# Changing a minibinder at a tryptophan and its neighbouring helices

A tryptophan on a target helix marks this site, which also takes in prolines, glycines, lysines and a run of nonpolar side chains. The target is a protein annotated as "RNA signal recognition particle 4.5S RNA", possibly one domain of it. All structures and binding effects here are computed, and would need experiments to confirm them.

Target sequence: MSNYIDGFMLPIPRKHLHEYKAVAEQVAEIWKEYGALAYFEYVGEDLKLEGTRSFAEVVDLQEDEVVVFGWALFSSKEVRDQANKQVPKDPRMGKLVGPLTDKSKLIFDASRMVYGGFQSLV

Starting binder: NDEEEEEELFEEKMEIFDEYVASAKENGVNLSGLNRADVEKAIRDFVKKHGKGAFAPPFFFLVISLLRIAQ

Here is the predicted structure of the unmutated complex.
């Protein structure tokens, strides 16, 4: 089977990007332990290009936010499906919940996240 | 698409939610505003929207949103 990725985008408030990065680094290590060959998240920089729909439009980006675009790479869809079943049960994910639910540190709006799986083309 | 599969997925997500609640309480999060019925409805709607492939990252973010509302 070909390599497979889960891809995602979400808006993150600029003022919380440092806190988000710390969470994302921990999340990346967990996914790699469950079989992700790679895990990346990138901050949008050059998104207002003529002739295309914008990533910012897809997530309804607000003035004080940045787009984070990321993906996890797997050796197959089967490995990805198993990881998606197991990662939520890892105790380290539960430990991230407390810091993320502090109202004074509004890090993200989950309702604007896009997420999906992609099989290899090239 | 089977109602039985949706119920199994719902129950699995509720178990994970309960583990996340326990962890939040260990970290001092005040969840006095948590309404079980509202949570169950939100998670059922999530399972119906995403089908049998309800993915871990979107579910994790849903849980975070629900716990923030509970505070």
């Amino acid at each position: 089977m070909s390599n497979y990725i889960d891809g995602f985008m979400l808006p993150i408030p600029r003022k919380h990007l440092h806190e988000y990065k710390a969470v994302a680094e921990q999340v990346a290590e967990i996914w790699k332990e469950y079989g992700a060959l790679a895990y990346f998240e990138y901050v949008g920089e050059d998104l207002k290009l003529e002739g295309t729909r914008s990533f910012a439009e897809v997530v309804d980006l607000q003035e004080d936010e940045v787009v984070v675009f990321g993906w996890a790479l797997f050796s197959s869809k089967e490995v990805r499906d198993q990881a998606n079943k197991q990662v939520p049960k890892d105790p380290r994910m539960g430990k991230l919940v407390g810091p993320l639910t502090d109202k004074s540190k509004l890090i993200f709006d989950a309702s604007r996240m896009v997420y999906g799986g992609f099989q290899s083309l090239v | 698409n089977d109602e039985e599969e949706e119920e199994e997925l719902f129950e699995e997500k509720m178990e994970i939610f309960d583990e996340y609640v326990a962890s939040a309480k260990e970290n001092g999060v005040n969840l006095s505003g948590l309404n079980r019925a509202d949570v169950e409805k939100a998670i059922r709607d999530f399972v119906k929207k995403h089908g049998k492939g309800a993915f871990a990252p979107p579910f994790f973010f849903l849980v975070i949103s629900l716990l923030r509302i509970a505070q």

The 71-residue binder meets the target mainly through helices 1 and 3. Each round is compared with the parent, meaning the best design so far.

## Round 1: Y20V

Put simply, Y20V is predicted to make the binder stick less tightly. The binder's Tyr20 hydrogen-bonds to the backbone of target Pro88 and rests against Met93, Gly94 and Val97. With valine, the binder cannot be placed reliably, probably because this short side chain has neither the ring's reach nor its hydroxyl. The parent stays.

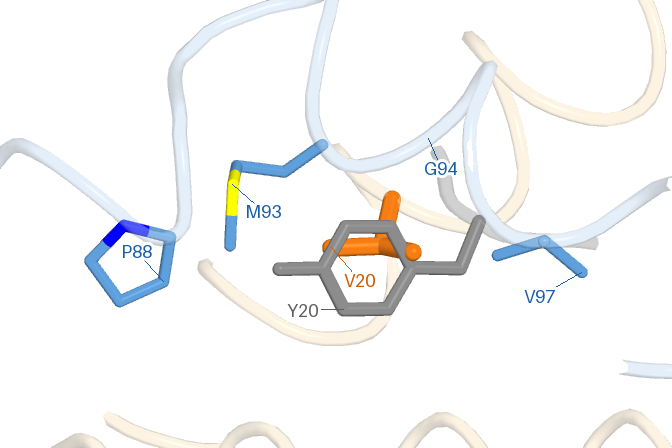
Y20V beside target Pro88, Met93, Gly94 and Val97, with the old side chain gray, the new one orange and target residues blue. Each close-up shows one of several predicted models, with close polar atoms joined by dashes; the text follows the consensus of the predictions, so the two can differ.

## Round 2: P57I

P57I weakens predicted affinity. The binder's Pro57, in helix 3, sits against target Trp31 and Tyr115. The variant has no dependable bound structure, so it is only an inference that isoleucine is too bulky beside these rings. The change is dropped.

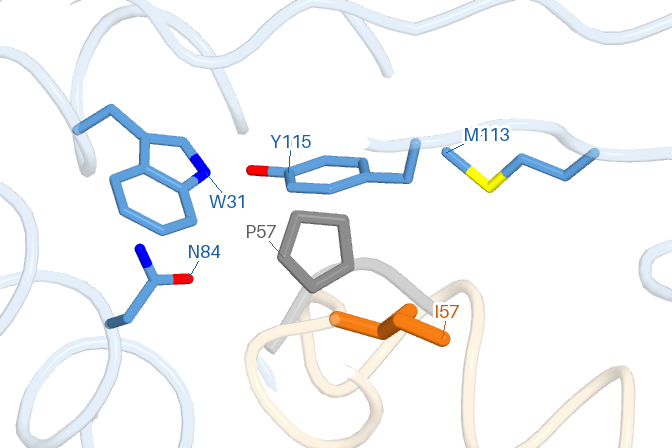
P57I, laid onto the parent's pose, near target Trp31, Asn84, Met113 and Tyr115.

## Round 3: S23F, N27A and A54G

Modelled binding moves upward after S23F, N27A and A54G. In binder helix 1, Ser23 hydrogen-bonds to the backbone of target Gly94 and Lys95, whereas Phe23 lies across both and reaches Pro91. Binder position 27 only grazes the target before and after, position 54 makes no lasting contact, and Tyr20 loses touch with target Met93.

Glycine leaves a helix surface open for a ring to cover, which may explain the gain, though no change is tested alone. All three carry forward.

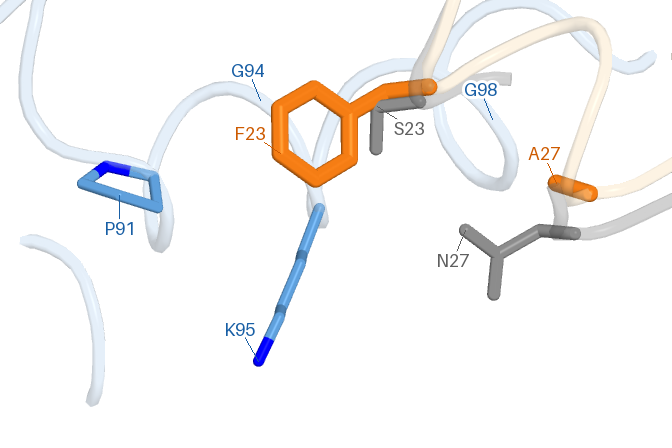
S23F and N27A beside target Pro91, Gly94, Lys95 and Gly98.

## Round 4: V29Q and F61I

In the variant with V29Q and F61I, the computed interaction is weakened. The binder's loop residue Val29 only brushes the target, while Gln29 hydrogen-bonds to the backbone of target Gly98. In helix 3, Ile61 meets target Phe108, Ala110 and Met113 just as Phe61 does. Isoleucine may fill that nonpolar patch less fully, but the contacts do not explain the loss. Neither change is kept.

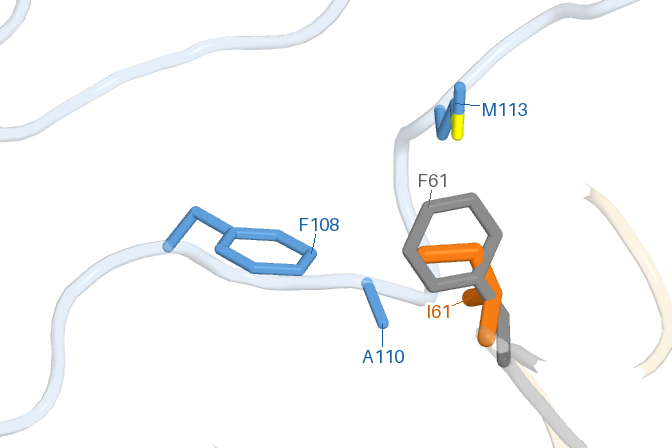
F61I against target Phe108, Ala110 and Met113.

## Round 5: F23I and F55R

With F23I and F55R, the binder is expected to stick far less tightly. The parent's Phe23 covers target Pro91, Gly94 and Lys95, and its Phe55 leans on target Arg80 and Asn84. No convincing complex emerges for the variant. Losing a flat ring at 23 could matter, as could bringing a positive charge near target Arg80. The parent stands.

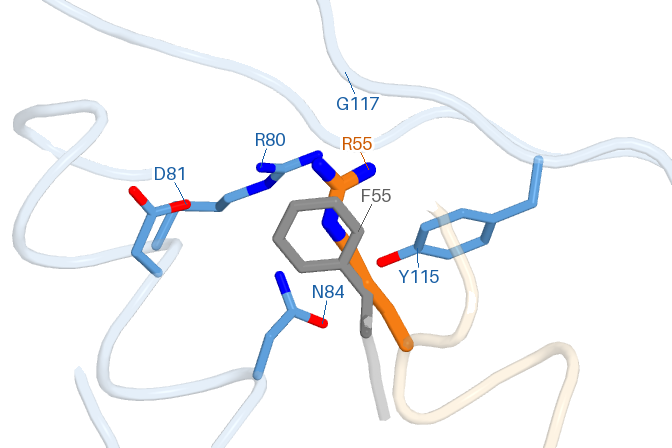
F55R near target Arg80, Asp81, Asn84 and Tyr115.

## Round 6: Y20I, F55Y and S65R

Together, Y20I, F55Y and S65R weaken predicted affinity. The binder's Ile20 still touches target Val97 but gives up Gly94 and the hydrogen bond to Pro88. Its Tyr55 only skims target Asn84, and position 65 stays peripheral.

Contacts shift along helix 1: binder Glu19 and Phe23 now meet target Lys89, which loses its salt bridge to binder Glu12. The smaller residue at 20 may let the helix settle differently, although the other changes could contribute. None is kept.

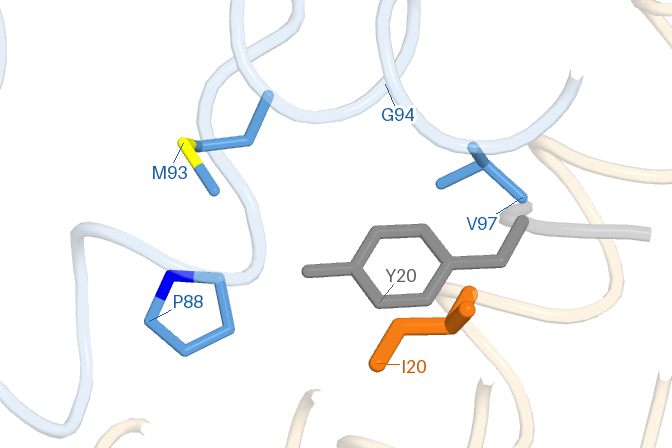
Y20I beside target Pro88, Met93, Gly94 and Val97.

## Round 7: A24L, P57E and R68Y

Relative to the parent, modelled binding moves downward after A24L, P57E and R68Y. The binder's Leu24 makes fuller contact with target Val97, and its Glu57 hydrogen-bonds to target Trp31 and Tyr39, but lies near the like charge of Glu41. Binder Tyr68 rests on target Thr101, Ser104 and Ile107, without arginine's hydrogen bonds to the Leu100 and Phe108 backbone.

Repulsion and lost backbone bonds plausibly outweigh the added contacts. The parent is retained.

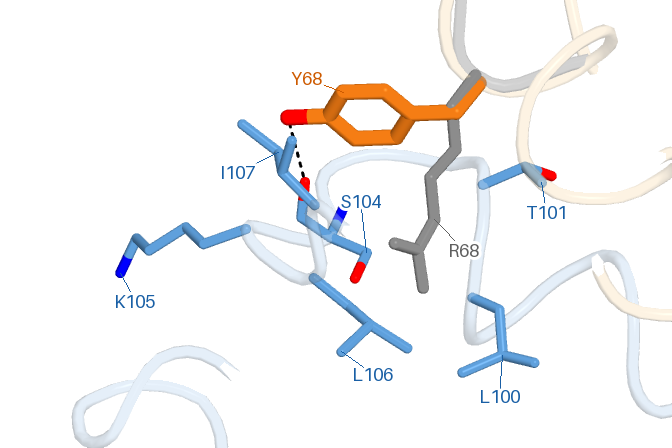
R68Y, with the parent laid onto the new pose, near target Leu100, Thr101, Ser104 and Ile107.

## Round 8: Y20V and F55Y

In the variant with Y20V and F55Y, the predicted interaction is greatly weakened. The parent's Tyr20 bonds to target Pro88 and its Phe55 contacts target Arg80 and Asn84, while the variant finds no well-defined position. Round 1 casts suspicion on valine, though this pair does not separate the effects. Both are discarded.

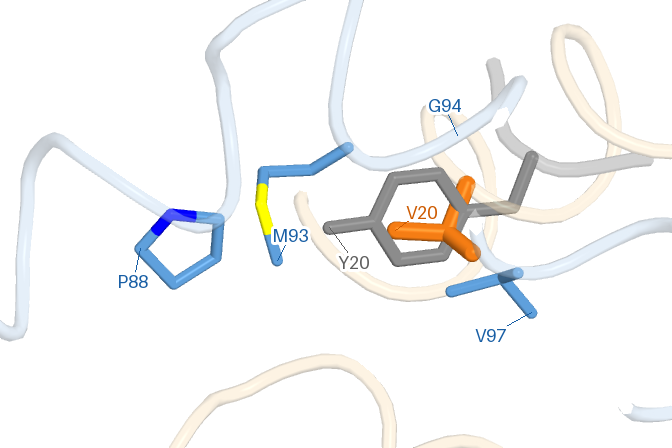
Y20V near target Pro88, Met93, Gly94 and Val97.

## Round 9: P57V

Put simply, P57V is predicted to make the binder stick more tightly. Where the binder's Pro57 touches target Trp31 and Tyr115, Val57 touches Met113 and Tyr115. Binder Arg68 also gains contact with target Leu106.

Valine is branched like the isoleucine of round 2 but one carbon smaller, suggesting a nonpolar space with little room to spare. P57V joins the parent.

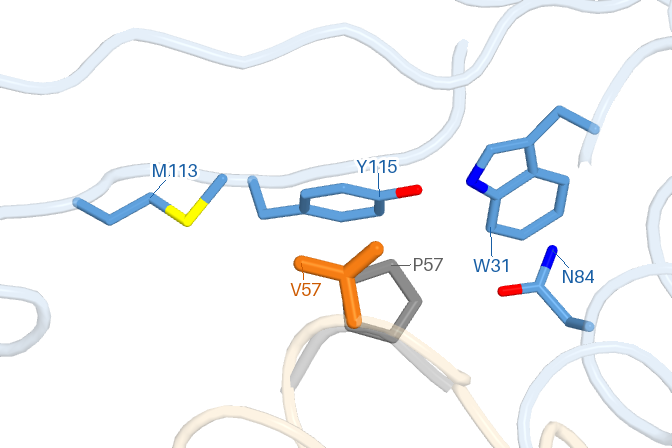
P57V among target Trp31, Asn84, Met113 and Tyr115.

## Round 10: E12D and V29I

E12D with V29I improves predicted affinity. The binder's Asp12 keeps the salt bridge to target Lys89, without glutamate's packing against it. Binder Ile29 retains valine's contact with target Gly98 and extends to Asp102. Elsewhere, binder Phe55 settles against target Asn84 and Lys85, its backbone hydrogen-bonding to Asn84.

Longer reach from the loop or a small shift in seating could be responsible. Both changes carry forward, with the credit unassigned.

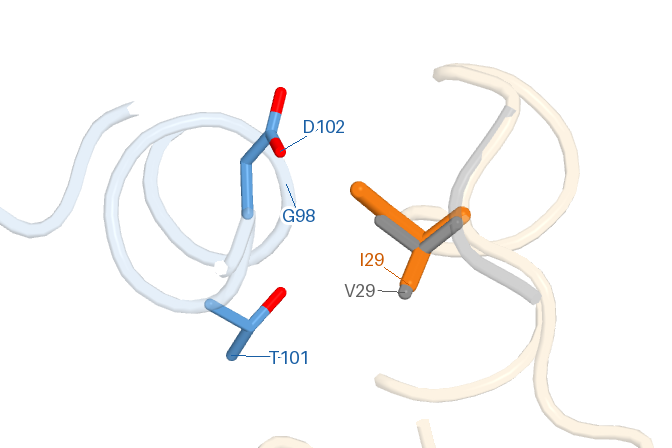
V29I beside target Gly98, Thr101 and Asp102.

## Round 11: F23Y, G54M and R68K

After F23Y, G54M and R68K, computed binding moves downward. The binder's Tyr23 keeps phenylalanine's partners, and its Met54 hardly reaches the target. Binder Lys68 holds on to target Thr101 but loses Leu106 and the backbone bonds to Leu100 and Phe108. Binder Phe55 trades target Asn84 and Lys85 for Tyr115.

Lysine probably cannot span backbone carbonyls as arginine's broad tip does, and replacing glycine may disturb the neighbouring Phe55. The parent stays.

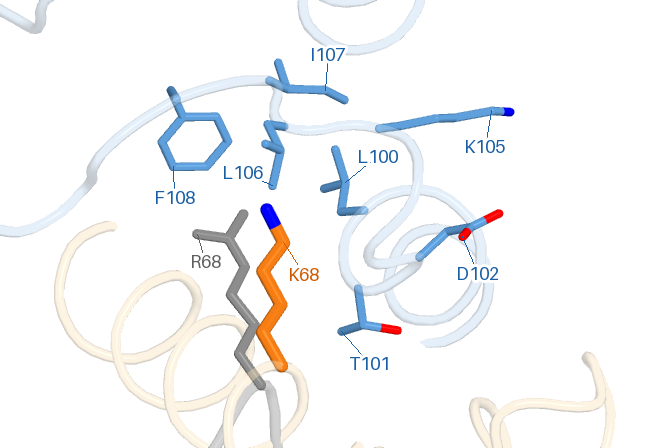
R68K near target Leu100, Thr101, Leu106 and Phe108.

## Round 12: G53S, F55Y and A56I

In the variant with G53S, F55Y and A56I, the modelled interaction is weakened. Binder position 53 remains marginal, and Ile56 keeps alanine's contacts with target Trp31, Asn84 and Pro88. Binder Tyr55 lies against target Arg80 instead of Asn84 and Lys85, and its backbone hydrogen bond is gone. Crowding where the loop enters helix 3 is one possible cause. All three are dropped.

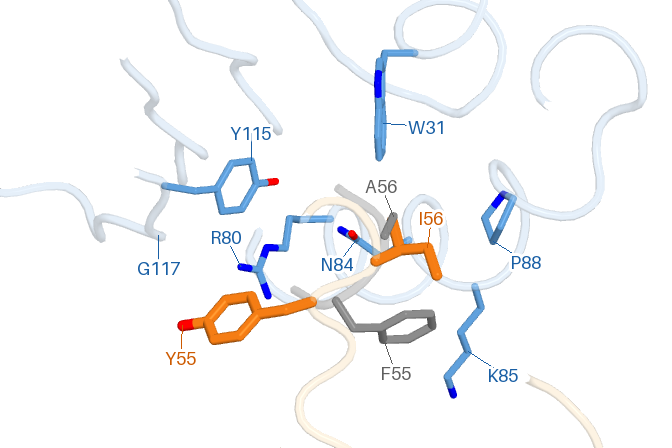
A56I and F55Y near target Trp31, Arg80, Asn84, Lys85 and Pro88.

## Round 13: I16V, E19R and Y20V

I16V, E19R and Y20V are expected to make the binder stick far less tightly. The parent's Ile16 and Tyr20 both contact target Pro88, and its Ile16 and Glu19 lie by target Lys89. How the variant would sit is uncertain. Shorter side chains probably loosen helix 1, and Arg19 may repel that lysine. The parent is unchanged.

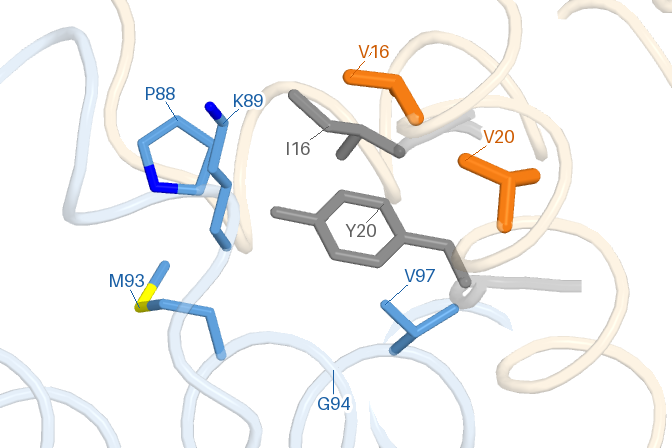
Y20V and I16V, laid onto the parent's pose, near target Pro88, Lys89, Gly94 and Val97.

## Round 14: F55Y

F55Y leaves predicted affinity about as it is. The binder's Phe55 contacts target Asn84 and Lys85, whereas Tyr55 merely brushes Asn84 and lacks the backbone hydrogen bond. Those contacts apparently count for little, which points to G53S, A56I or the combination as the problem in round 12. The parent keeps Phe55.

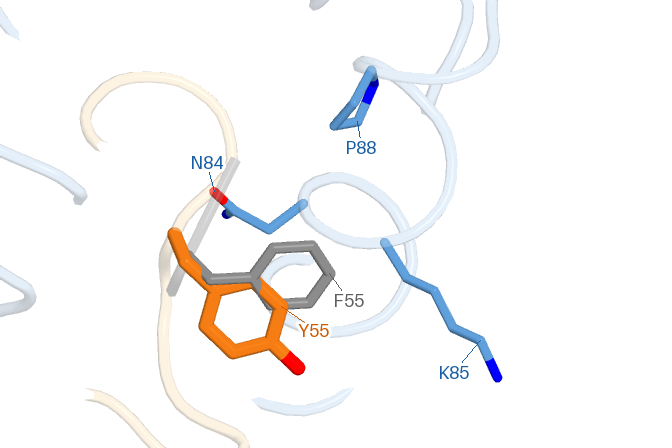
F55Y beside target Asn84, Lys85 and Pro88.

## Round 15: I16V and Y20V

Modelled binding moves sharply downward after I16V and Y20V. The parent's contacts with target Pro88, Lys89, Gly94 and Val97 give way to an unresolved arrangement. A large drop like that of round 13 therefore does not require E19R, since trimming these helix 1 side chains is enough. Neither change is kept.

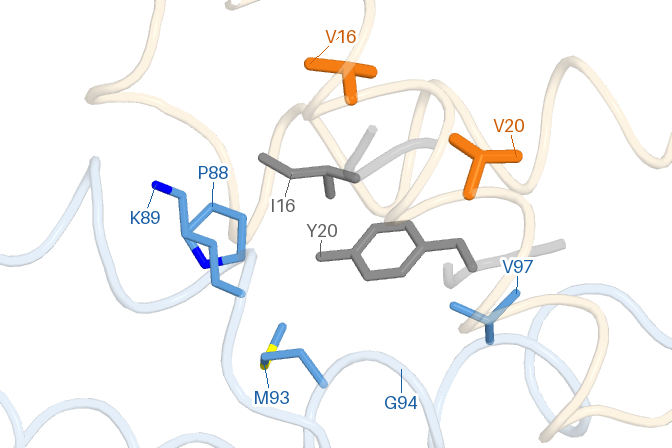
Y20V and I16V, overlaid on the parent's pose, beside target Pro88, Lys89, Met93 and Val97.

## Round 16: Y20V and F55Y

With Y20V and F55Y on the current parent, the computed interaction is greatly weakened. Binder Tyr20 at target Pro88 and binder Phe55 at target Asn84 are both replaced, and no trustworthy placement results. Because F55Y alone is about neutral on this parent, losing the ring and hydroxyl of Tyr20 is the likely cause. The parent stands.

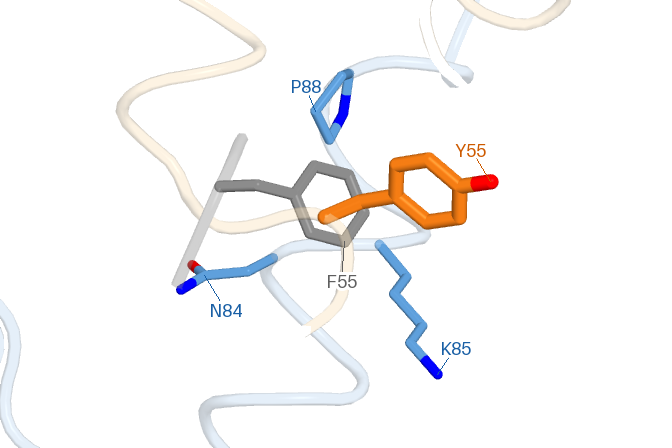
F55Y near target Asn84, Lys85 and Pro88.

## The design with E12D, S23F, N27A, V29I, A54G and P57V

The best design overall comes from round 10. It is predicted to bind far better than the start, and its interface is modelled with confidence.

Final binder: NDEEEEEELFEDKMEIFDEYVAFAKEAGINLSGLNRADVEKAIRDFVKKHGKGGFAVPFFFLVISLLRIAQ

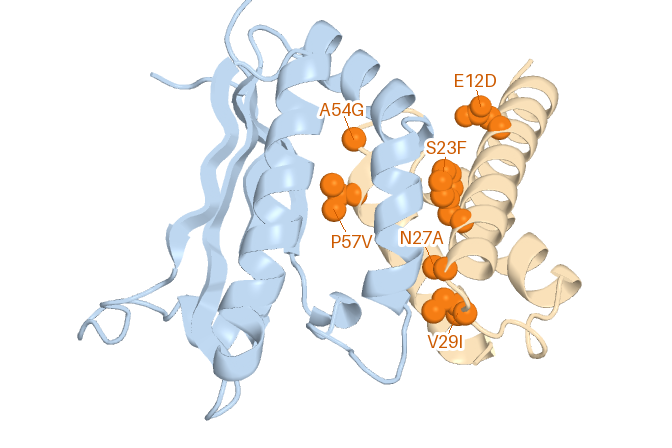
The final complex, with the target pale blue, the binder pale orange and side chains that differ from the start as orange spheres.

## What this target wants from a binder

Along helix 1, the predictions favor aromatic rings against the target's proline and glycine surface. Binder Tyr20 has the clearest support, bonding to the backbone of target Pro88 while covering Gly94 and Val97. Phenylalanine at 23 and isoleucine at loop position 29 extend that cover, though each arrives with other changes. Binder Ile16 and an acidic residue at 12 engage target Lys89.

Along helix 3, they favor a compact valine at 57, which in the final complex touches target Trp31, Met113 and Tyr115. Binder Arg68 bonds to the backbone of target Leu100 and Phe108. Between them, the binder's Phe60, Phe61 and Ile64 cover mostly nonpolar surface, although 60 and 64 are never varied. Position 55 accepts phenylalanine or tyrosine.

The predictions argue most directly against valine at 20 and isoleucine at 57. Combined changes also suggest avoiding isoleucine in place of the rings at 20, 23 and 61, replacing Arg68, or placing like charges near target Glu41 and Arg80.